# Minibinder design against a Pantoea response regulator receiver protein

The target is a response regulator receiver protein from Pantoea.

Target sequence: MSAKIWLVDDDTPLRESIAFLLKTLGYEVVDFAELGGFEACTPEPEAEPFSGCLLLDVPLADFNGPGWLEENKQRHPLLPVIIMDDHDIPEAYRQDAFAAFTKPLDVEQLLESIKQAMAESARRVEGWRSG

Starting binder: MTEEERQEVIKQLKEILQQQIIVLAKIKRTSKKEKEKRKKLKERYKELYKKFKERQDIYIKNN

In silico complex, binder last:
């Protein structure tokens, strides 16, 4: 199974709680304290691009804003991004993120967005395989 | 475990996570306010020190 939830969040107790809930719901979760950990992951040669969704809980020391989202969209075209921020979400984020939330998060709203992102990733996978 | 038991655990996990998120937001807000207060106090201290140093230099020059 190739689809995963990729979680980046530098608050360790919160990150662990989110990952545990998602795993309990049946998702495969890989989590990182820093964006660099996610960036170090690459698909194996001849493997499909990464699919599922990326949960990005900003601010992060190594996240530089909308430019990163644009570059990540090119690197991982089958991987919708859900971004979560302390402040009002800039319109620029919405061009390259699947969804954006202002903290504090509503857990039910986040879970629904994850379902939608996973479904969108599956549609992208089918398009990629057909093309 | 029964599906009913599983759903109850999921419900409790959601509730606990939601409370953690709320508590964290309160902690971050308090810490931000404290950081701003500390910054203002440091600036006030710098201003007072600068004025003191200027007055001390005048006093030494005149005595």

All structures and changes in binding described here are computed predictions, not laboratory measurements.

## Binder helix 1 and the target surface beneath it

Step 1 is R6M+Q20N, whose predicted affinity sinks below that of the starting design, the current lead. Binder R6 hydrogen-bonds to the backbone of target T24, and binder Q20 to target S17. Methionine lacks arginine's donors, and asparagine may fall short, but the variant cannot be placed reliably enough to check.

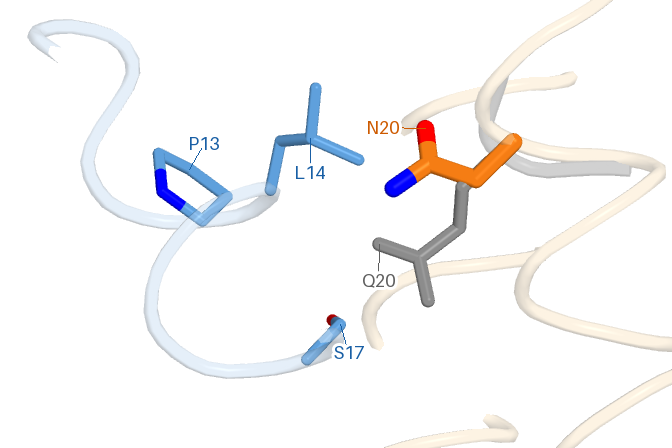
Q20N beside target P13, L14 and S17, with the old side chain gray, the new one orange and target residues blue. Here and below, any dashes link polar atoms that lie close in one sampled model; some don't hold up in repeat predictions, and the text doesn't count them.

Step 2 models R6A+K14Q, which appears to impair binding. Binder K14 lies against target L21, V107 and L111 and forms a salt bridge with E108. The new pose is uncertain, but glutamine cannot supply that charge, nor alanine the hydrogen bond of binder R6.

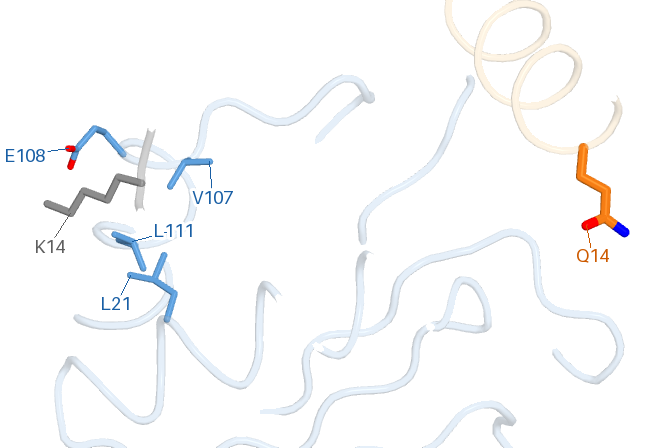
K14Q, overlaid on the earlier pose, with target L21, V107, E108 and L111.

In step 3, I10V+Q18N looks like a worse binder in the prediction. Binder I10 touches target T24 and L25, while binder Q18 hydrogen-bonds to the target backbone at L105 and V107. Each substitution removes a carbon, so lost reach is plausible, though no dependable pose confirms it.

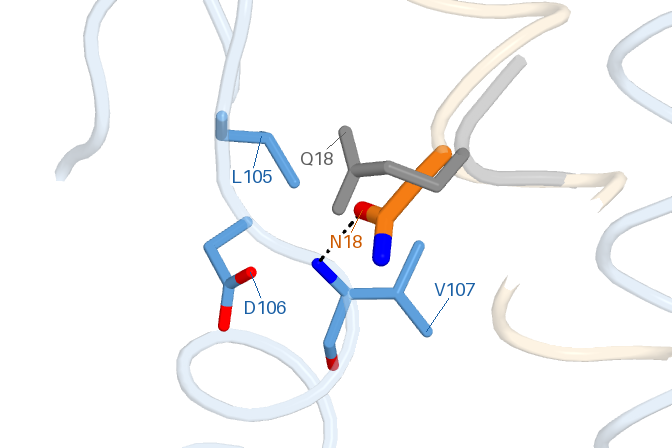
Q18N beside target L105, D106 and V107.

Step 4 checks L17E+L24Y in silico, and it looks like a large downgrade. Binder L17 rests against target I18 and V107, whereas binder L24 only grazes target D11 and L14. The variant's placement is unresolved; burying a carboxylate among hydrocarbon side chains is a likely cost, but the tyrosine may contribute.

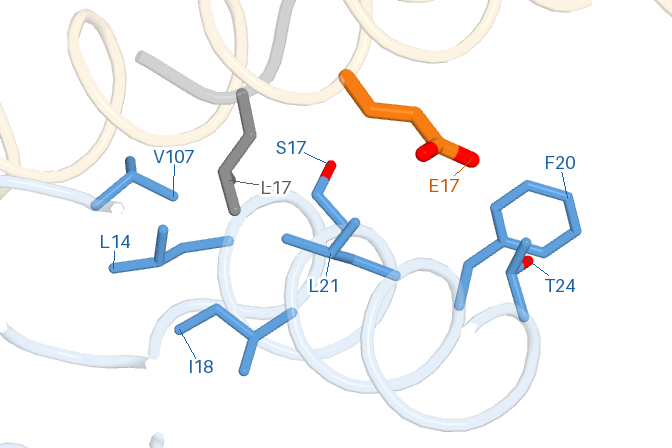
L17E among target residues including I18, L21 and V107.

With K14R+Q20E, step 5, computed affinity falls below the current lead's. Arginine keeps the charge facing target E108 but changes its shape, and glutamate removes the amide donor facing target S17. Both sites may be sensitive to such details, although the new contacts cannot be established.

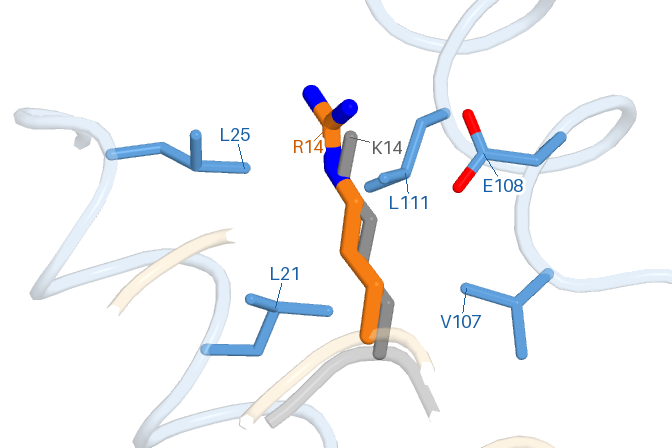
K14R with target L21, L25, V107, E108 and L111.

Modeled in step 6 is I10V+Q18K, and it appears to weaken binding. Valine again offers less surface to target T24 and L25, and lysine cannot both donate and accept hydrogen bonds at the target backbone as glutamine can. Without a trustworthy pose, both explanations remain inferences.

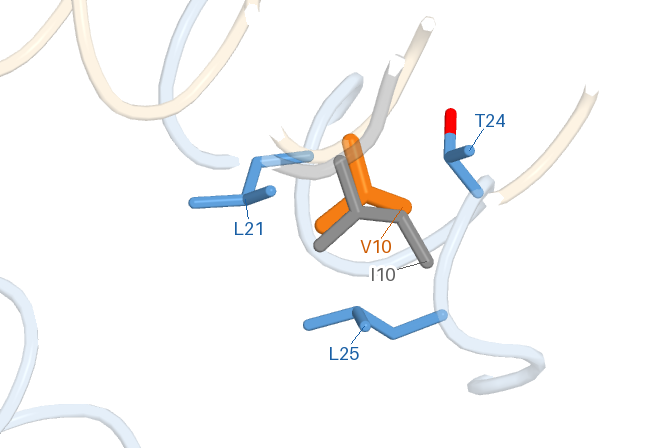
I10V beside target L21, T24 and L25.

The R6Q+L24F variant of step 7 is predicted to be a worse binder. It shortens the side chain that reaches target T24 and puts a rigid ring near target D11 and L14. No clear binding arrangement emerges to explain the loss, and the starting design remains the current lead.

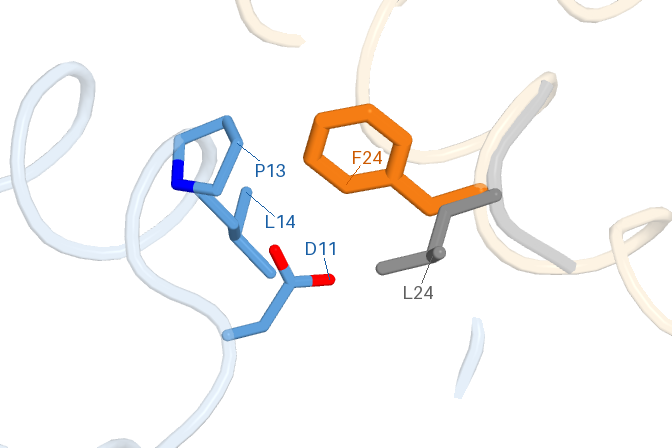
L24F near target D11, P13 and L14.

Step 8 tests L13W+A25L computationally, and it looks like a large upgrade. At binder position 13, tryptophan keeps leucine's contacts with target F20 and T24 but gives up L21. At position 25, alanine touches only target P104, while leucine also reaches D86 and K103. Elsewhere, binder R29 gains a hydrogen bond to the backbone of target D86, and binder Y45 gains packing and a hydrogen bond with target D11. Aromatic packing and fuller coverage of the target loops may both help. The pair is carried forward in the new current lead.

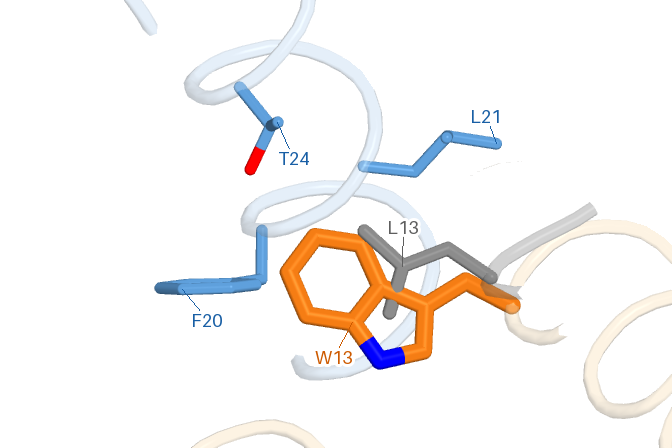
L13W with target F20, L21 and T24.

## The aromatic residues around target F20

In step 9, W13Y+Y59Q, predicted affinity drops far below the current lead's. Binder Y13 still meets target F20 but not T24. Binder Y59, on helix 2, covers both, whereas glutamine holds no lasting contact. The salt bridge from binder K53 to target E16 also goes. Thinner aromatic cover over this patch is a likely cause.

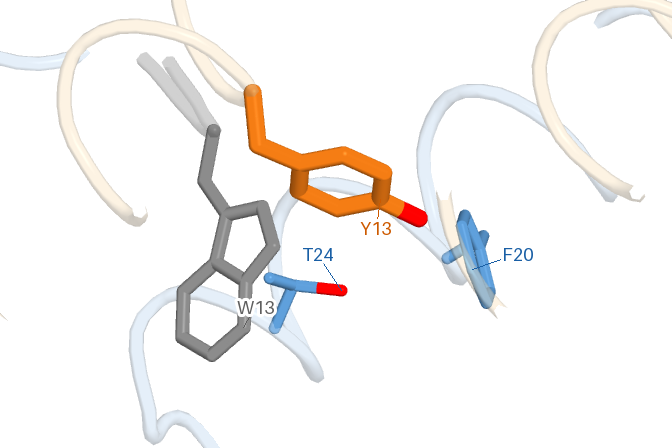
W13Y at target F20 and T24, with the old binder overlaid on the new pose.

Step 10 models K14M+F52I, which appears to impair binding severely. Binder M14 retains only target L21, losing V107, L111 and the E108 salt bridge. Binder F52 spans target E16, S17 and F20, while isoleucine merely brushes F20. Other contacts disappear too, including that of binder Y59 with target F20, suggesting that both helices lose support.

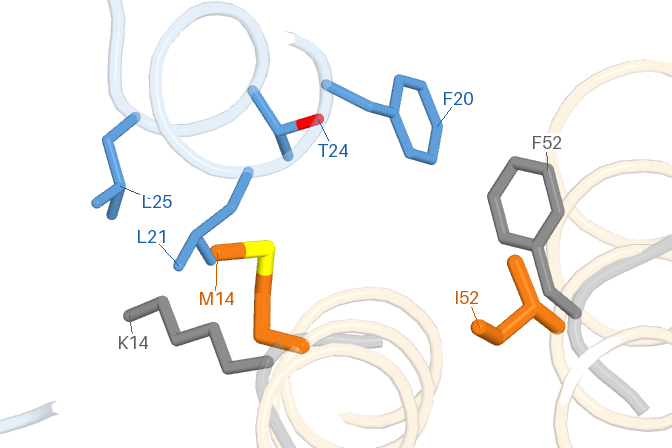
K14M+F52I with target F20, L21, T24 and L25, the old binder overlaid on the new pose.

In step 11, F52L+Y59K looks like a far worse binder when modeled. It removes two rings that lie against target F20 in the current lead. A smaller leucine and a flexible, charged lysine probably replace those broad faces poorly, though the pose is too uncertain to show their contacts.

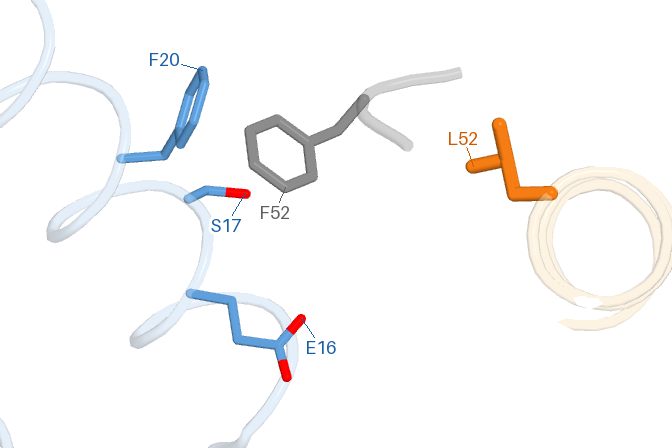
F52L, overlaid on the earlier pose, with target E16, S17 and F20.

## Binder position 49 and the target's P13 to S17 stretch

Checked in silico in step 12, Y49Q+F52Y looks like a wash. Binder Y49 contacts target P13 and hydrogen-bonds to E16; glutamine keeps only P13. Binder Y52 gives up target E16, stays against S17 and F20, and adds hydrogen bonds to the backbone of S17 and L21. With contacts also traded elsewhere, gains may offset losses. Neither substitution is kept.

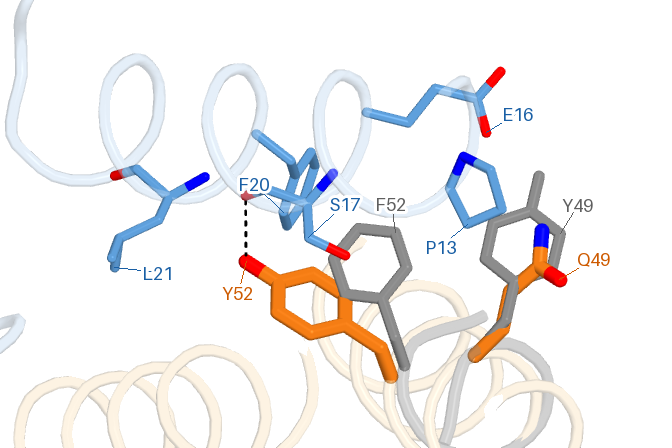
Y49Q+F52Y with target P13, E16, S17, F20 and L21.

For L25K+Y49L, step 13, expected affinity sinks far below the current lead's. Binder K25 still touches target K103 and P104 and hydrogen-bonds to the D86 backbone, but binder R29 loses its own bond there. Binder L49 keeps target P13 and loses E16. A positive charge beside target K103 may add to the cost of the missing ring.

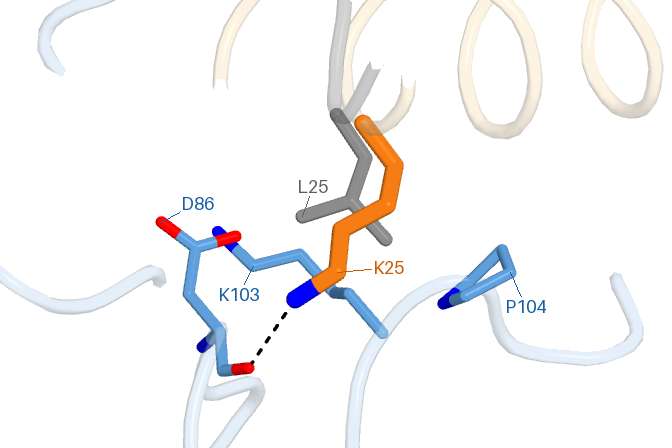
L25K beside target D86, K103 and P104.

Step 14 models L24G+Y49G, and it appears to reduce binding. In the current lead, binder L24 rests on target D11, and binder Y49 on target P13 and E16. Neither glycine maintains a contact, and glycine's flexibility may also loosen both helices.

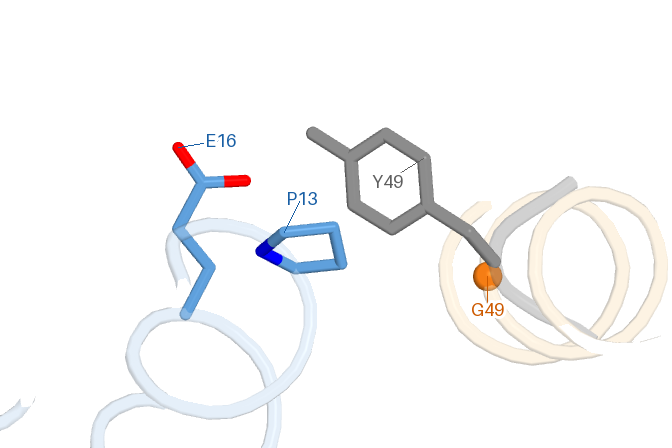
Y49G opposite target P13 and E16.

The W13M+Y49F variant of step 15 is predicted to be a much worse binder. Binder M13 touches target F20, L21 and T24, as the original leucine does. Binder F49 makes no consistent contact, and binder R29 and Y45 lose their hydrogen bonds to target D86 and D11. Such scattered losses suggest that the binder sits differently.

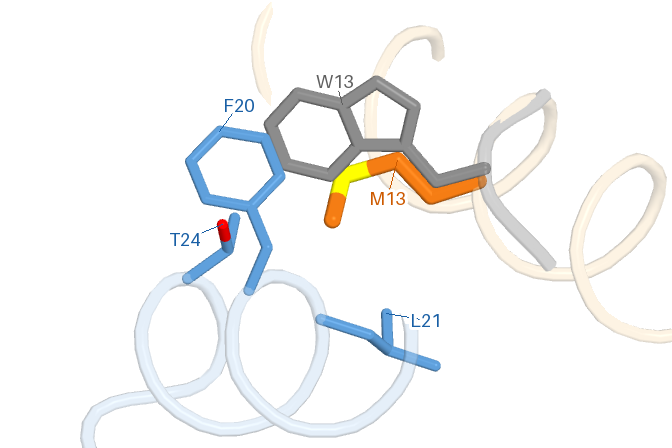
W13M with target F20, L21 and T24.

Step 16 checks L24M+Y49L in silico, and it looks like a downgrade. Methionine only skims target D11, and leucine again reaches target P13 but not E16. Binder Y45 also loses its packing against target D11, so this region may fit less snugly. The loss is smaller than in step 13, which shares Y49L, suggesting that L25K is more costly than L24M.

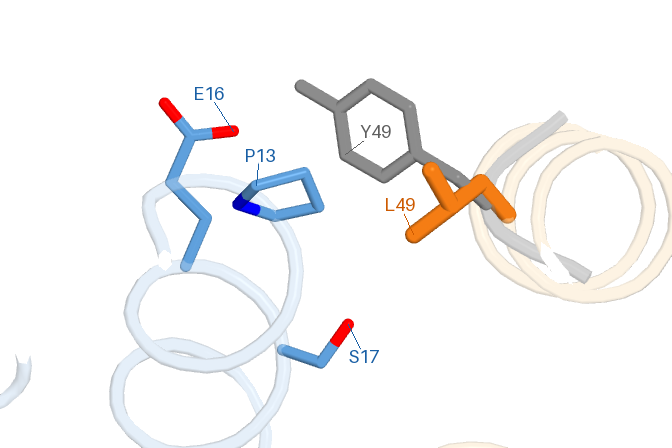
Y49L beside target P13, E16 and S17.

With W13F+Y49F, step 17, predicted affinity rises above the current lead's. Binder F13 keeps target F20 but releases T24, and binder F49 lies against target P13 and E16 without tyrosine's hydrogen bond. Binder L24 and Y45 gain contacts with target L14, and binder I60 with target F20, while binder I10 loses target T24 and binder F52 loses target E16. Step 15 differs only in having methionine at position 13, so phenylalanine is strongly preferred there, perhaps because its ring seats better against target F20. Both substitutions pass into the current lead.

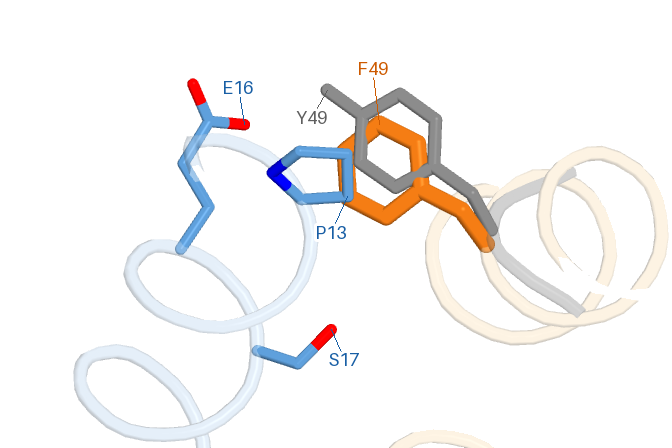
Y49F beside target P13, E16 and S17.

Modeled in step 18 is Q20V+F49M, which appears to impair binding. Valine cannot make glutamine's hydrogen bond to target S17 and hardly reaches L14, while methionine retains target P13 but not E16. Binder L24 and Y45 also lose packing against target D11. Either substitution could be responsible, and neither is kept.

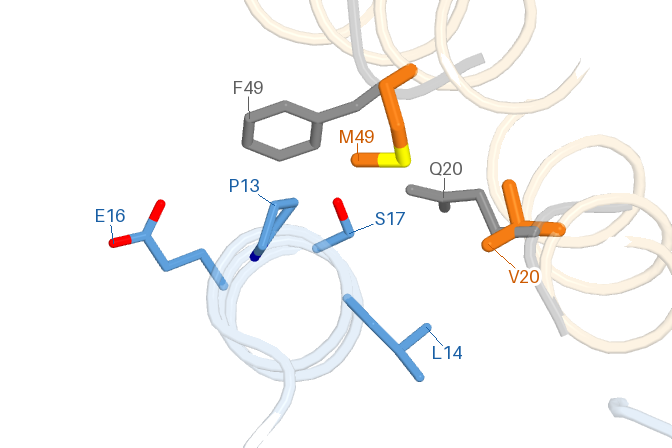
Q20V+F49M with target P13, L14, E16 and S17.

## The whole interface

The best design overall comes from step 17. It carries L13F+A25L+Y49F relative to the start, is predicted to bind far better, and has a confidently modeled interface.

Final binder: MTEEERQEVIKQFKEILQQQIIVLLKIKRTSKKEKEKRKKLKERYKELFKKFKERQDIYIKNN

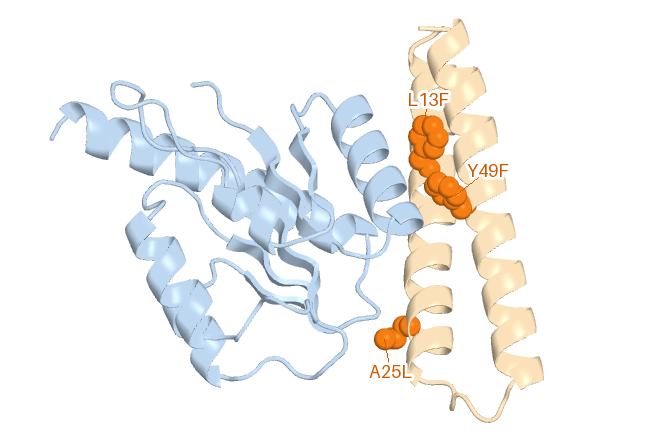
The final complex, with the target pale blue, the binder pale orange and the L13F+A25L+Y49F side chains as orange spheres.

The predictions favor aromatic cover for target F20 from binder positions 13, 52 and 59. Phenylalanine or tryptophan suits 13, phenylalanine or possibly tyrosine suits 52, and tyrosine suits 59. They also favor leucine at binder 25 against target D86, K103 and P104, and a ring at binder 49 over target P13 and E16, where the hydroxyl appears dispensable.

The better-predicted designs keep aliphatic side chains at binder 10, 17, 21 and 24. They also keep the polar links from binder R6 to target T24, binder K14 to target E108, binder Q18 to the backbone of target L105 and V107, and binder Q20 to target S17. Binder R29 and Y45 add hydrogen bonds to the target loops, although, like binder I21, they are never varied.

The predictions argue against charge at binder 17 or 25, shortened polar side chains, and non-aromatic replacements for the interface rings. Because substitutions come in pairs, most of these single-position preferences remain inferences.